User: The target is the archaeal CRISPR-associated endonuclease Cas2.

Target sequence: MLVYLYDLKSSVKDYNRLKRNFYYHLNKNGYNQYFWKTKSVLVAPDEMERALDGFFKDFNKFVVAYKIHTDSIEEME

Starting minibinder: SSEELSPEQRARLGRLVEKAMRNLAEFVAEEMRSPNPTMSPEQLRRFARLGIRLLRLIRKAGEEMTPEVRREFEELRREFEELEREQ

Model: Every structure and binding outcome here is a prediction from modeling, not a measurement.

User: What does the binder substitution I58L do in the first trial?

Model: It is predicted to weaken binding. Ile58, in binder helix 2, rests against target Ile68. Leucine also reaches target Val3 and Leu5, and binder Ala61 meets target Ile73. The added contacts don't explain the loss, though isoleucine's branching may fit better. The starting design remains the reference.

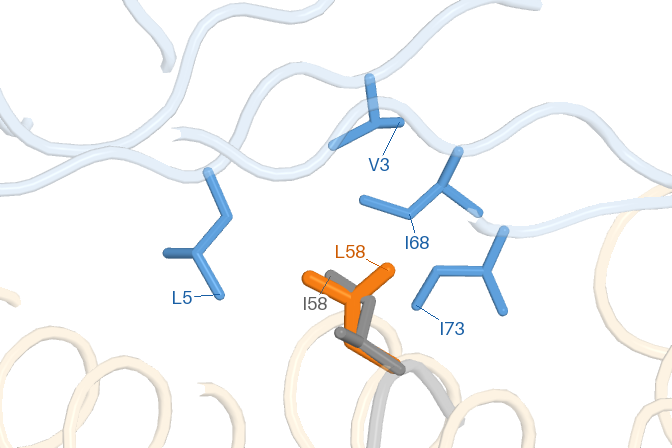
I58L near target Val3, Leu5, Ile68 and Ile73, with the old side chain gray, the new one orange and target residues blue. These views use one predicted model apiece and draw its polar contacts as dashes; the text counts only contacts that most of the models share.

User: What about R77I, in helix 3?

Model: Computed binding is about the same, so the reference stays. Both side chains lie against target Met1, suggesting that this contact needs no charge. A new hydrogen bond from binder Gln87 to target Lys37 brings no net benefit.

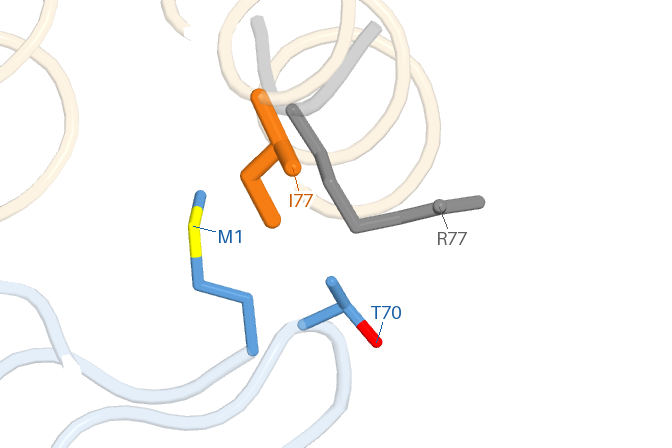
R77I beside target Met1 and Thr70.

User: And L76M next door?

Model: Predicted binding hardly moves, and leucine stays. Leu76 only grazes target Met1, and methionine finds no lasting contact, although binder Leu50 now meets target Trp36. Position 76 seems peripheral.

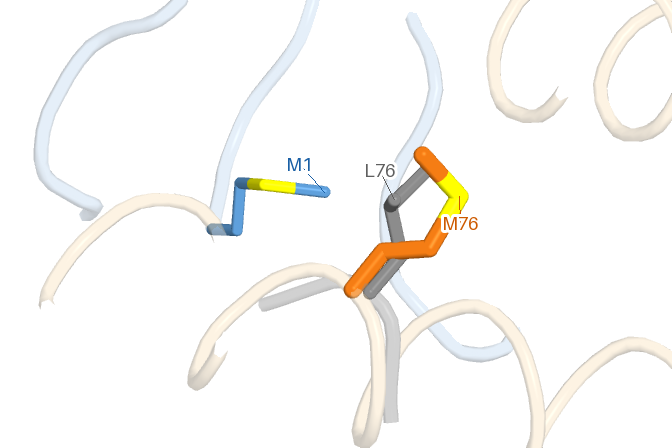
L76M near target Met1.

User: How does I58K fare?

Model: It is expected to hurt badly and is dropped. Isoleucine offers target Ile68 a nonpolar partner, whereas the lysine variant has no reliable modeled pose. Burying a charge there is probably costly.

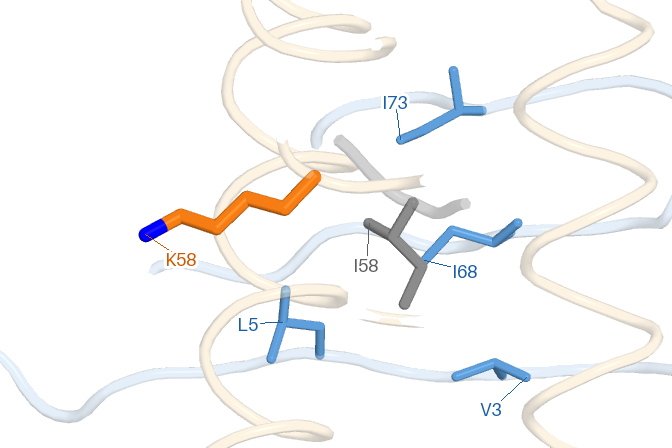
I58K laid onto the earlier design's pose, with target Val3, Leu5, Ile68 and Ile73.

User: What if helix 1 takes L16Q, A20K and F27I together?

Model: Computed binding goes down sharply, so none is kept. In the reference, Leu16 nestles among target Leu5, Tyr6, Asp7, Val64 and Tyr66, Ala20 skims target Leu5, Ser40 and Val41, and Phe27 covers target Lys37 and Thr38. The variant cannot be placed confidently. Lost hydrophobic packing or crowding by lysine could be responsible, but no substitution is isolated.

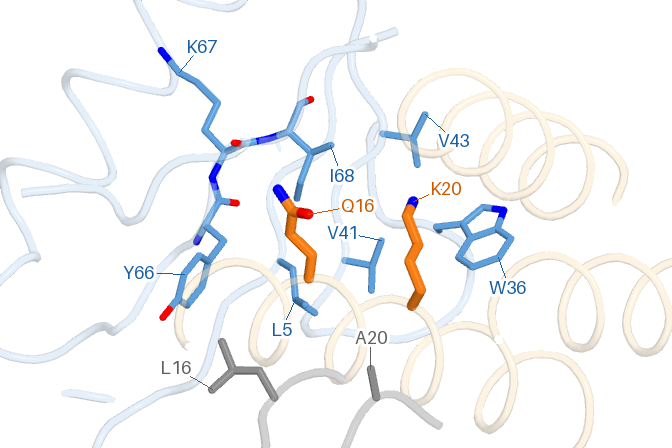
L16Q and A20K laid onto the earlier design's pose, near target Leu5, Val41 and Tyr66.

User: What happens with F73D?

Model: The variant is predicted to bind far more weakly and is discarded. Phe73, in binder helix 3, leans on target Ile68 and Thr70. With aspartate the pose is uncertain, plausibly because a short, charged group cannot replace that nonpolar surface.

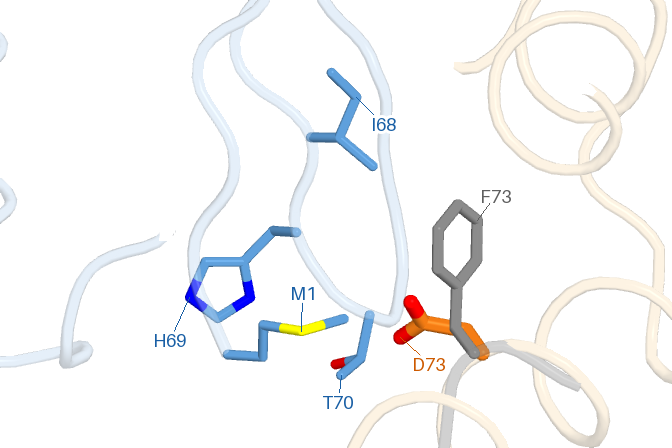
F73D near target Ile68 and Thr70.

User: How about N23E, M65Y and E74A?

Model: Together they leave predicted binding roughly unchanged and are not adopted. Binder Asn23 is only marginally engaged, while glutamate touches target Thr38 and hydrogen-bonds to Ser40. Tyr65 keeps methionine's contacts with target Thr70, Asp71 and Ser72, adding hydrogen bonds to the His69 and Thr70 backbone. However, binder positions 73 and 74 lose target Thr70, and binder Phe27 loses target Thr38. Gains and losses may cancel.

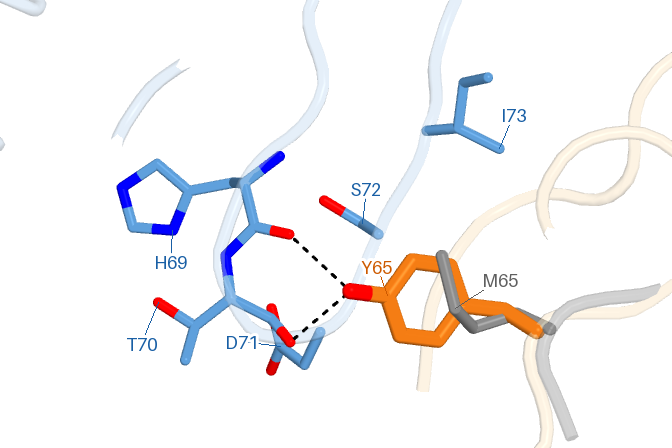
M65Y beside target His69 through Ile73.

User: And M65N alone?

Model: It is expected to hurt, so methionine stays. Asparagine trades this binder loop's packing along target Thr70, Asp71 and Ser72 for a hydrogen bond to the Asp71 backbone, and binder Phe27 again loses target Thr38. A larger side chain seems to suit this surface better.

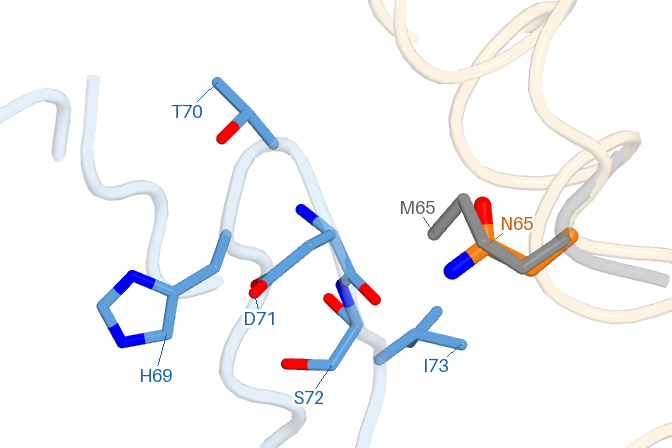
M65N beside target His69 through Ile73.

User: What does I58Y do?

Model: It is predicted to weaken binding greatly and is set aside. No dependable pose emerges, but the space isoleucine fills beside target Ile68 may be too tight for a ring.

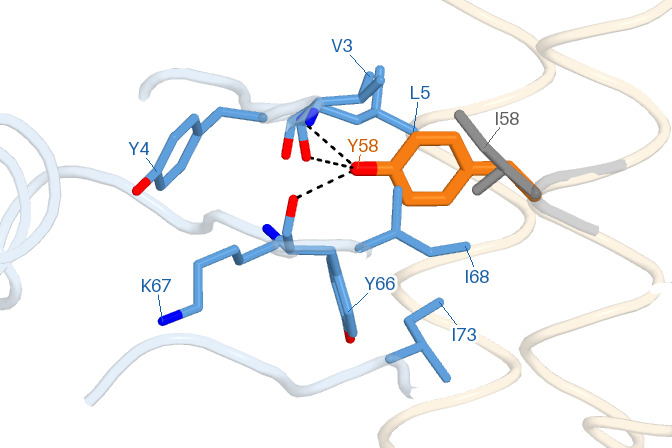
I58Y near target Val3, Leu5, Tyr66 and Ile68.

User: What about combining F47L, G62T and F73Y?

Model: Computed binding drops steeply, and the reference stands. Binder Phe47 normally lies on target Trp36 and Lys37, Gly62 brushes target Ile73, and Phe73 meets target Ile68 and Thr70. The variant's placement is unreliable. Added bulk at 62 or 73 might clash, but this trial cannot assign blame.

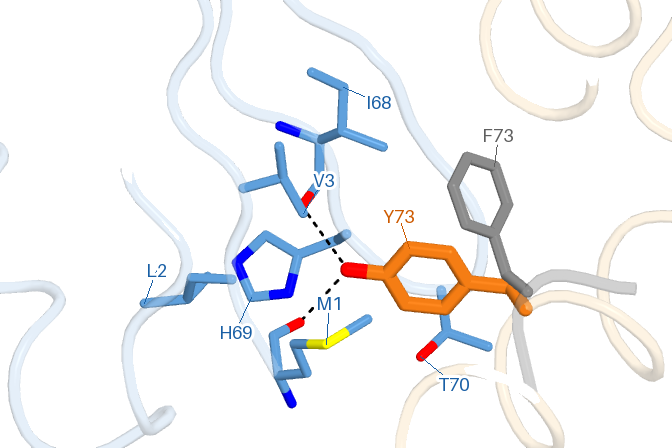
F73Y near target Met1, Ile68 and Thr70.

User: And F47L by itself?

Model: It makes little predicted difference and is not carried forward. Leucine preserves helix 2's contacts with target Trp36 and Lys37, so a ring appears optional. The preceding loss therefore probably involves G62T, F73Y or the combination.

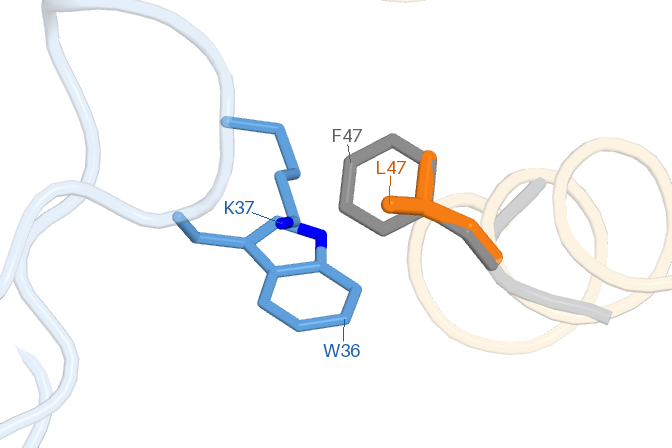
F47L against target Trp36 and Lys37.

User: How does F73L compare?

Model: It is predicted to strengthen binding and becomes the reference. Leucine gives up phenylalanine's contact with target Ile68 but keeps Thr70, while binder Asn23 settles against target Thr38. A smaller side chain that is still nonpolar, unlike aspartate, may let the helices seat better.

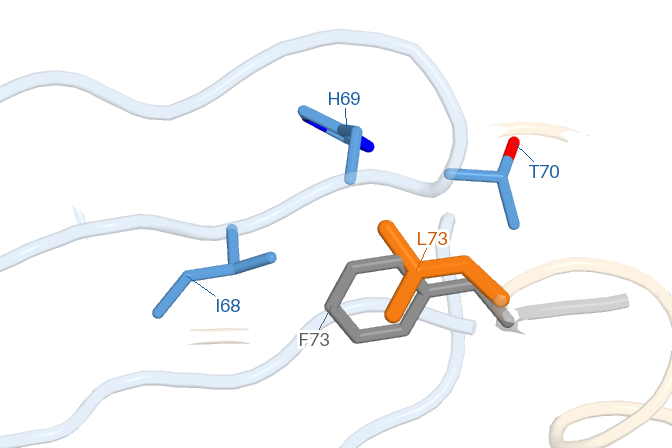
F73L near target Ile68, His69 and Thr70.

User: What does R77V do on that reference?

Model: Computed binding goes down, so arginine stays. Valine still touches target Met1, but binder Phe80 loses Met1 and gains target Val43. Since isoleucine is tolerated in the earlier trial, valine may be too short to support the packing here.

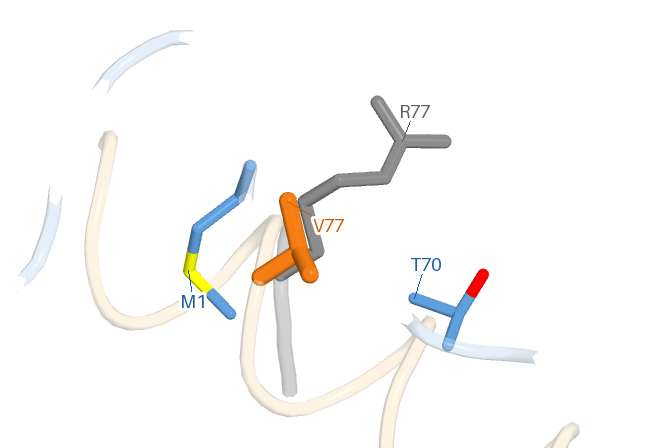
R77V beside target Met1 and Thr70.

User: And G51S, in helix 2?

Model: It is expected to help and joins the reference. Glycine scarcely reaches target Trp36, whereas serine hydrogen-bonds to it, and binder Leu83 now rests on that tryptophan too. A small hydroxyl seems to provide a polar partner without crowding the ring.

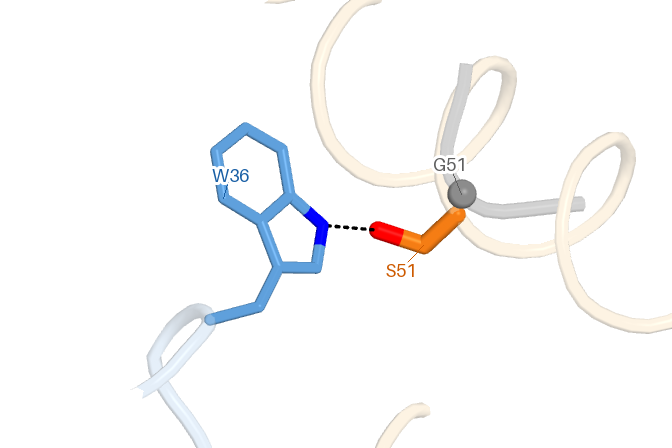
G51S beside target Trp36.

User: What about A61G, E84R and Q87D together?

Model: This variant is predicted to bind more tightly, and all three enter the reference. Binder Glu84 only skims target Trp36, while arginine lies against target Val43 and hydrogen-bonds to its backbone. Position 61 grazes target Ile73 either way, position 87 has no stable contact either way, and binder Leu13 loses target Ile73. Arg84 is the visible gain, but the trial does not isolate it.

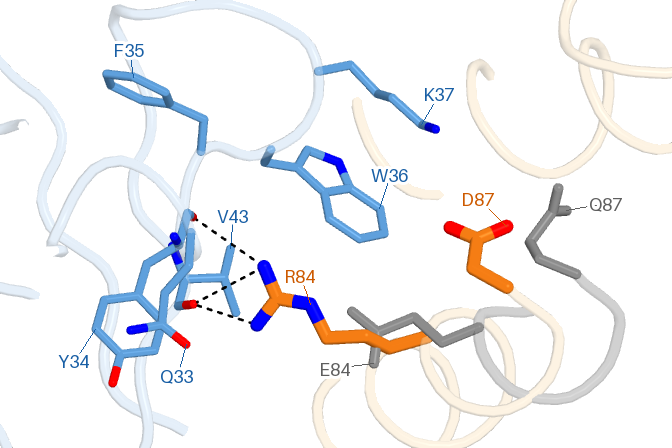
E84R and Q87D near target Trp36, Lys37 and Val43.

User: What happens with L5V in the binder's opening loop?

Model: It is expected to hurt severely, so leucine stays. Binder Leu5 rests on target Tyr66, and the shorter valine makes no steady contact. Binder Arg12 also loses its packing on Tyr66, and Gln9 on target Glu75, suggesting that leucine's reach steadies this whole end.

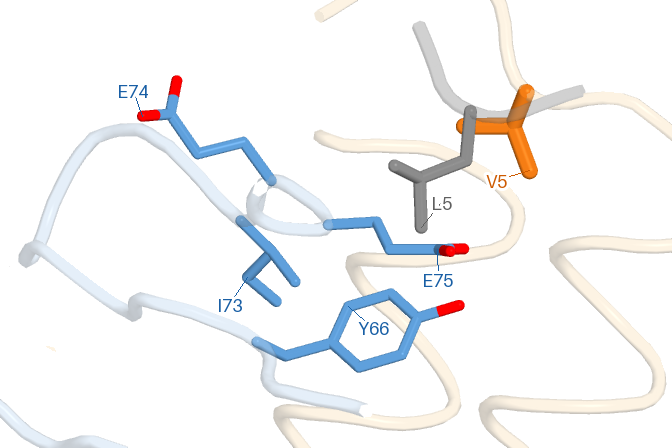
L5V near target Tyr66, Ile73, Glu74 and Glu75.

User: What if R84E restores the glutamate?

Model: Computed binding holds about level, and the reference keeps arginine. Both the packing and the hydrogen bond with target Val43 disappear, so they seem dispensable. The earlier gain may owe more to A61G or Q87D, though their contacts don't explain it.

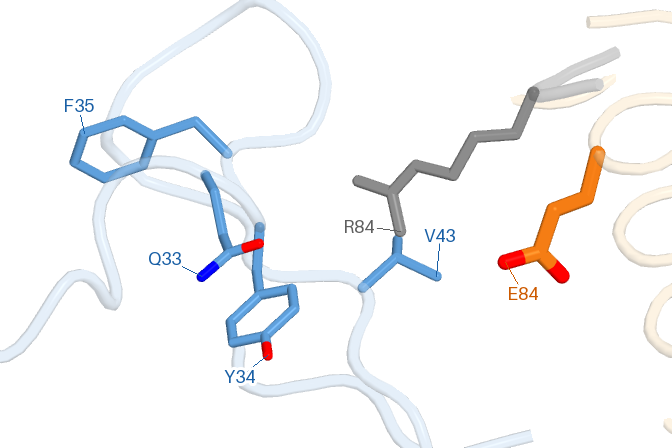
R84E near target Gln33, Tyr34, Phe35 and Val43.

User: And I58W?

Model: Predicted binding falls drastically, and isoleucine stays against target Ile68. The tryptophan variant yields no trustworthy pose. As with tyrosine, the ring is probably too bulky.

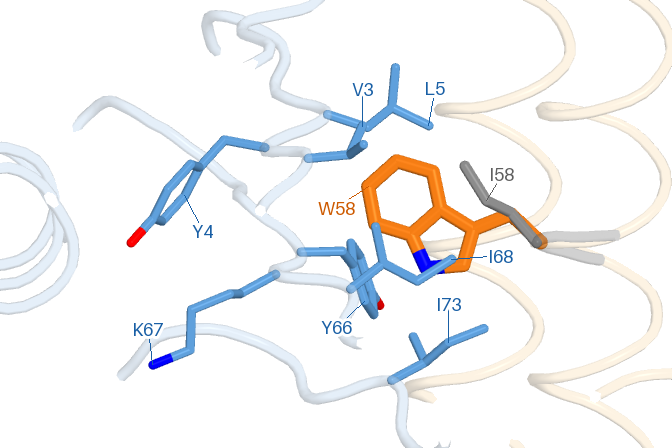
I58W near target Val3, Leu5, Tyr66 and Ile68.

User: Which design is best overall?

Model: The one carrying G51S, A61G, F73L, E84R and Q87D. It has a confidently modeled interface and is predicted to bind far more tightly than the start.

Final sequence: SSEELSPEQRARLGRLVEKAMRNLAEFVAEEMRSPNPTMSPEQLRRFARLSIRLLRLIRKGGEEMTPEVRRELEELRREFEELRRED

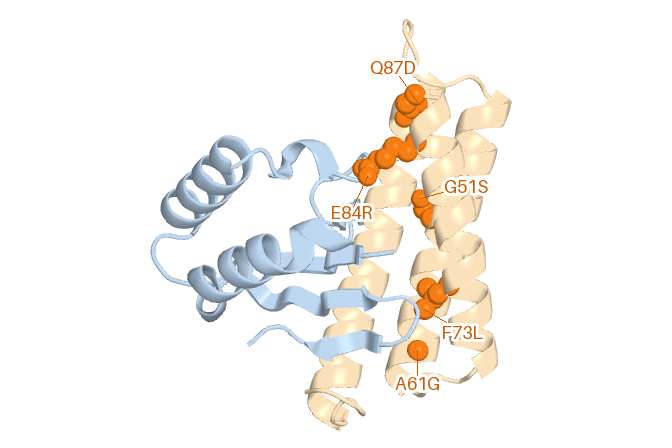
The whole final complex, with the target pale blue, the binder pale orange and side chains that differ from the start as orange spheres.

User: What does this target want from a binder?

Model: The predictions favor well-fitted nonpolar side chains: isoleucine at binder position 58 against target Ile68, leucine at 5 against target Tyr66, and leucine at 73 against target Thr70. Position 65 seems to need a sizeable residue such as methionine along the target loop around Asp71, and 77 more reach than valine toward target Met1. Around target Trp36, they favor serine at 51 for its hydrogen bond and accept phenylalanine or leucine at 47.

Binder Leu16 also packs extensively, and salt bridges join binder Arg12 to target Glu75 and binder Lys19 to target Asp7, although no trial tests these individually.

The predictions argue against lysine, rings or even leucine at 58, aspartate at 73, and shortening to valine at 5 or 77 or to asparagine at 65. Fit appears to matter more than simply adding contacts.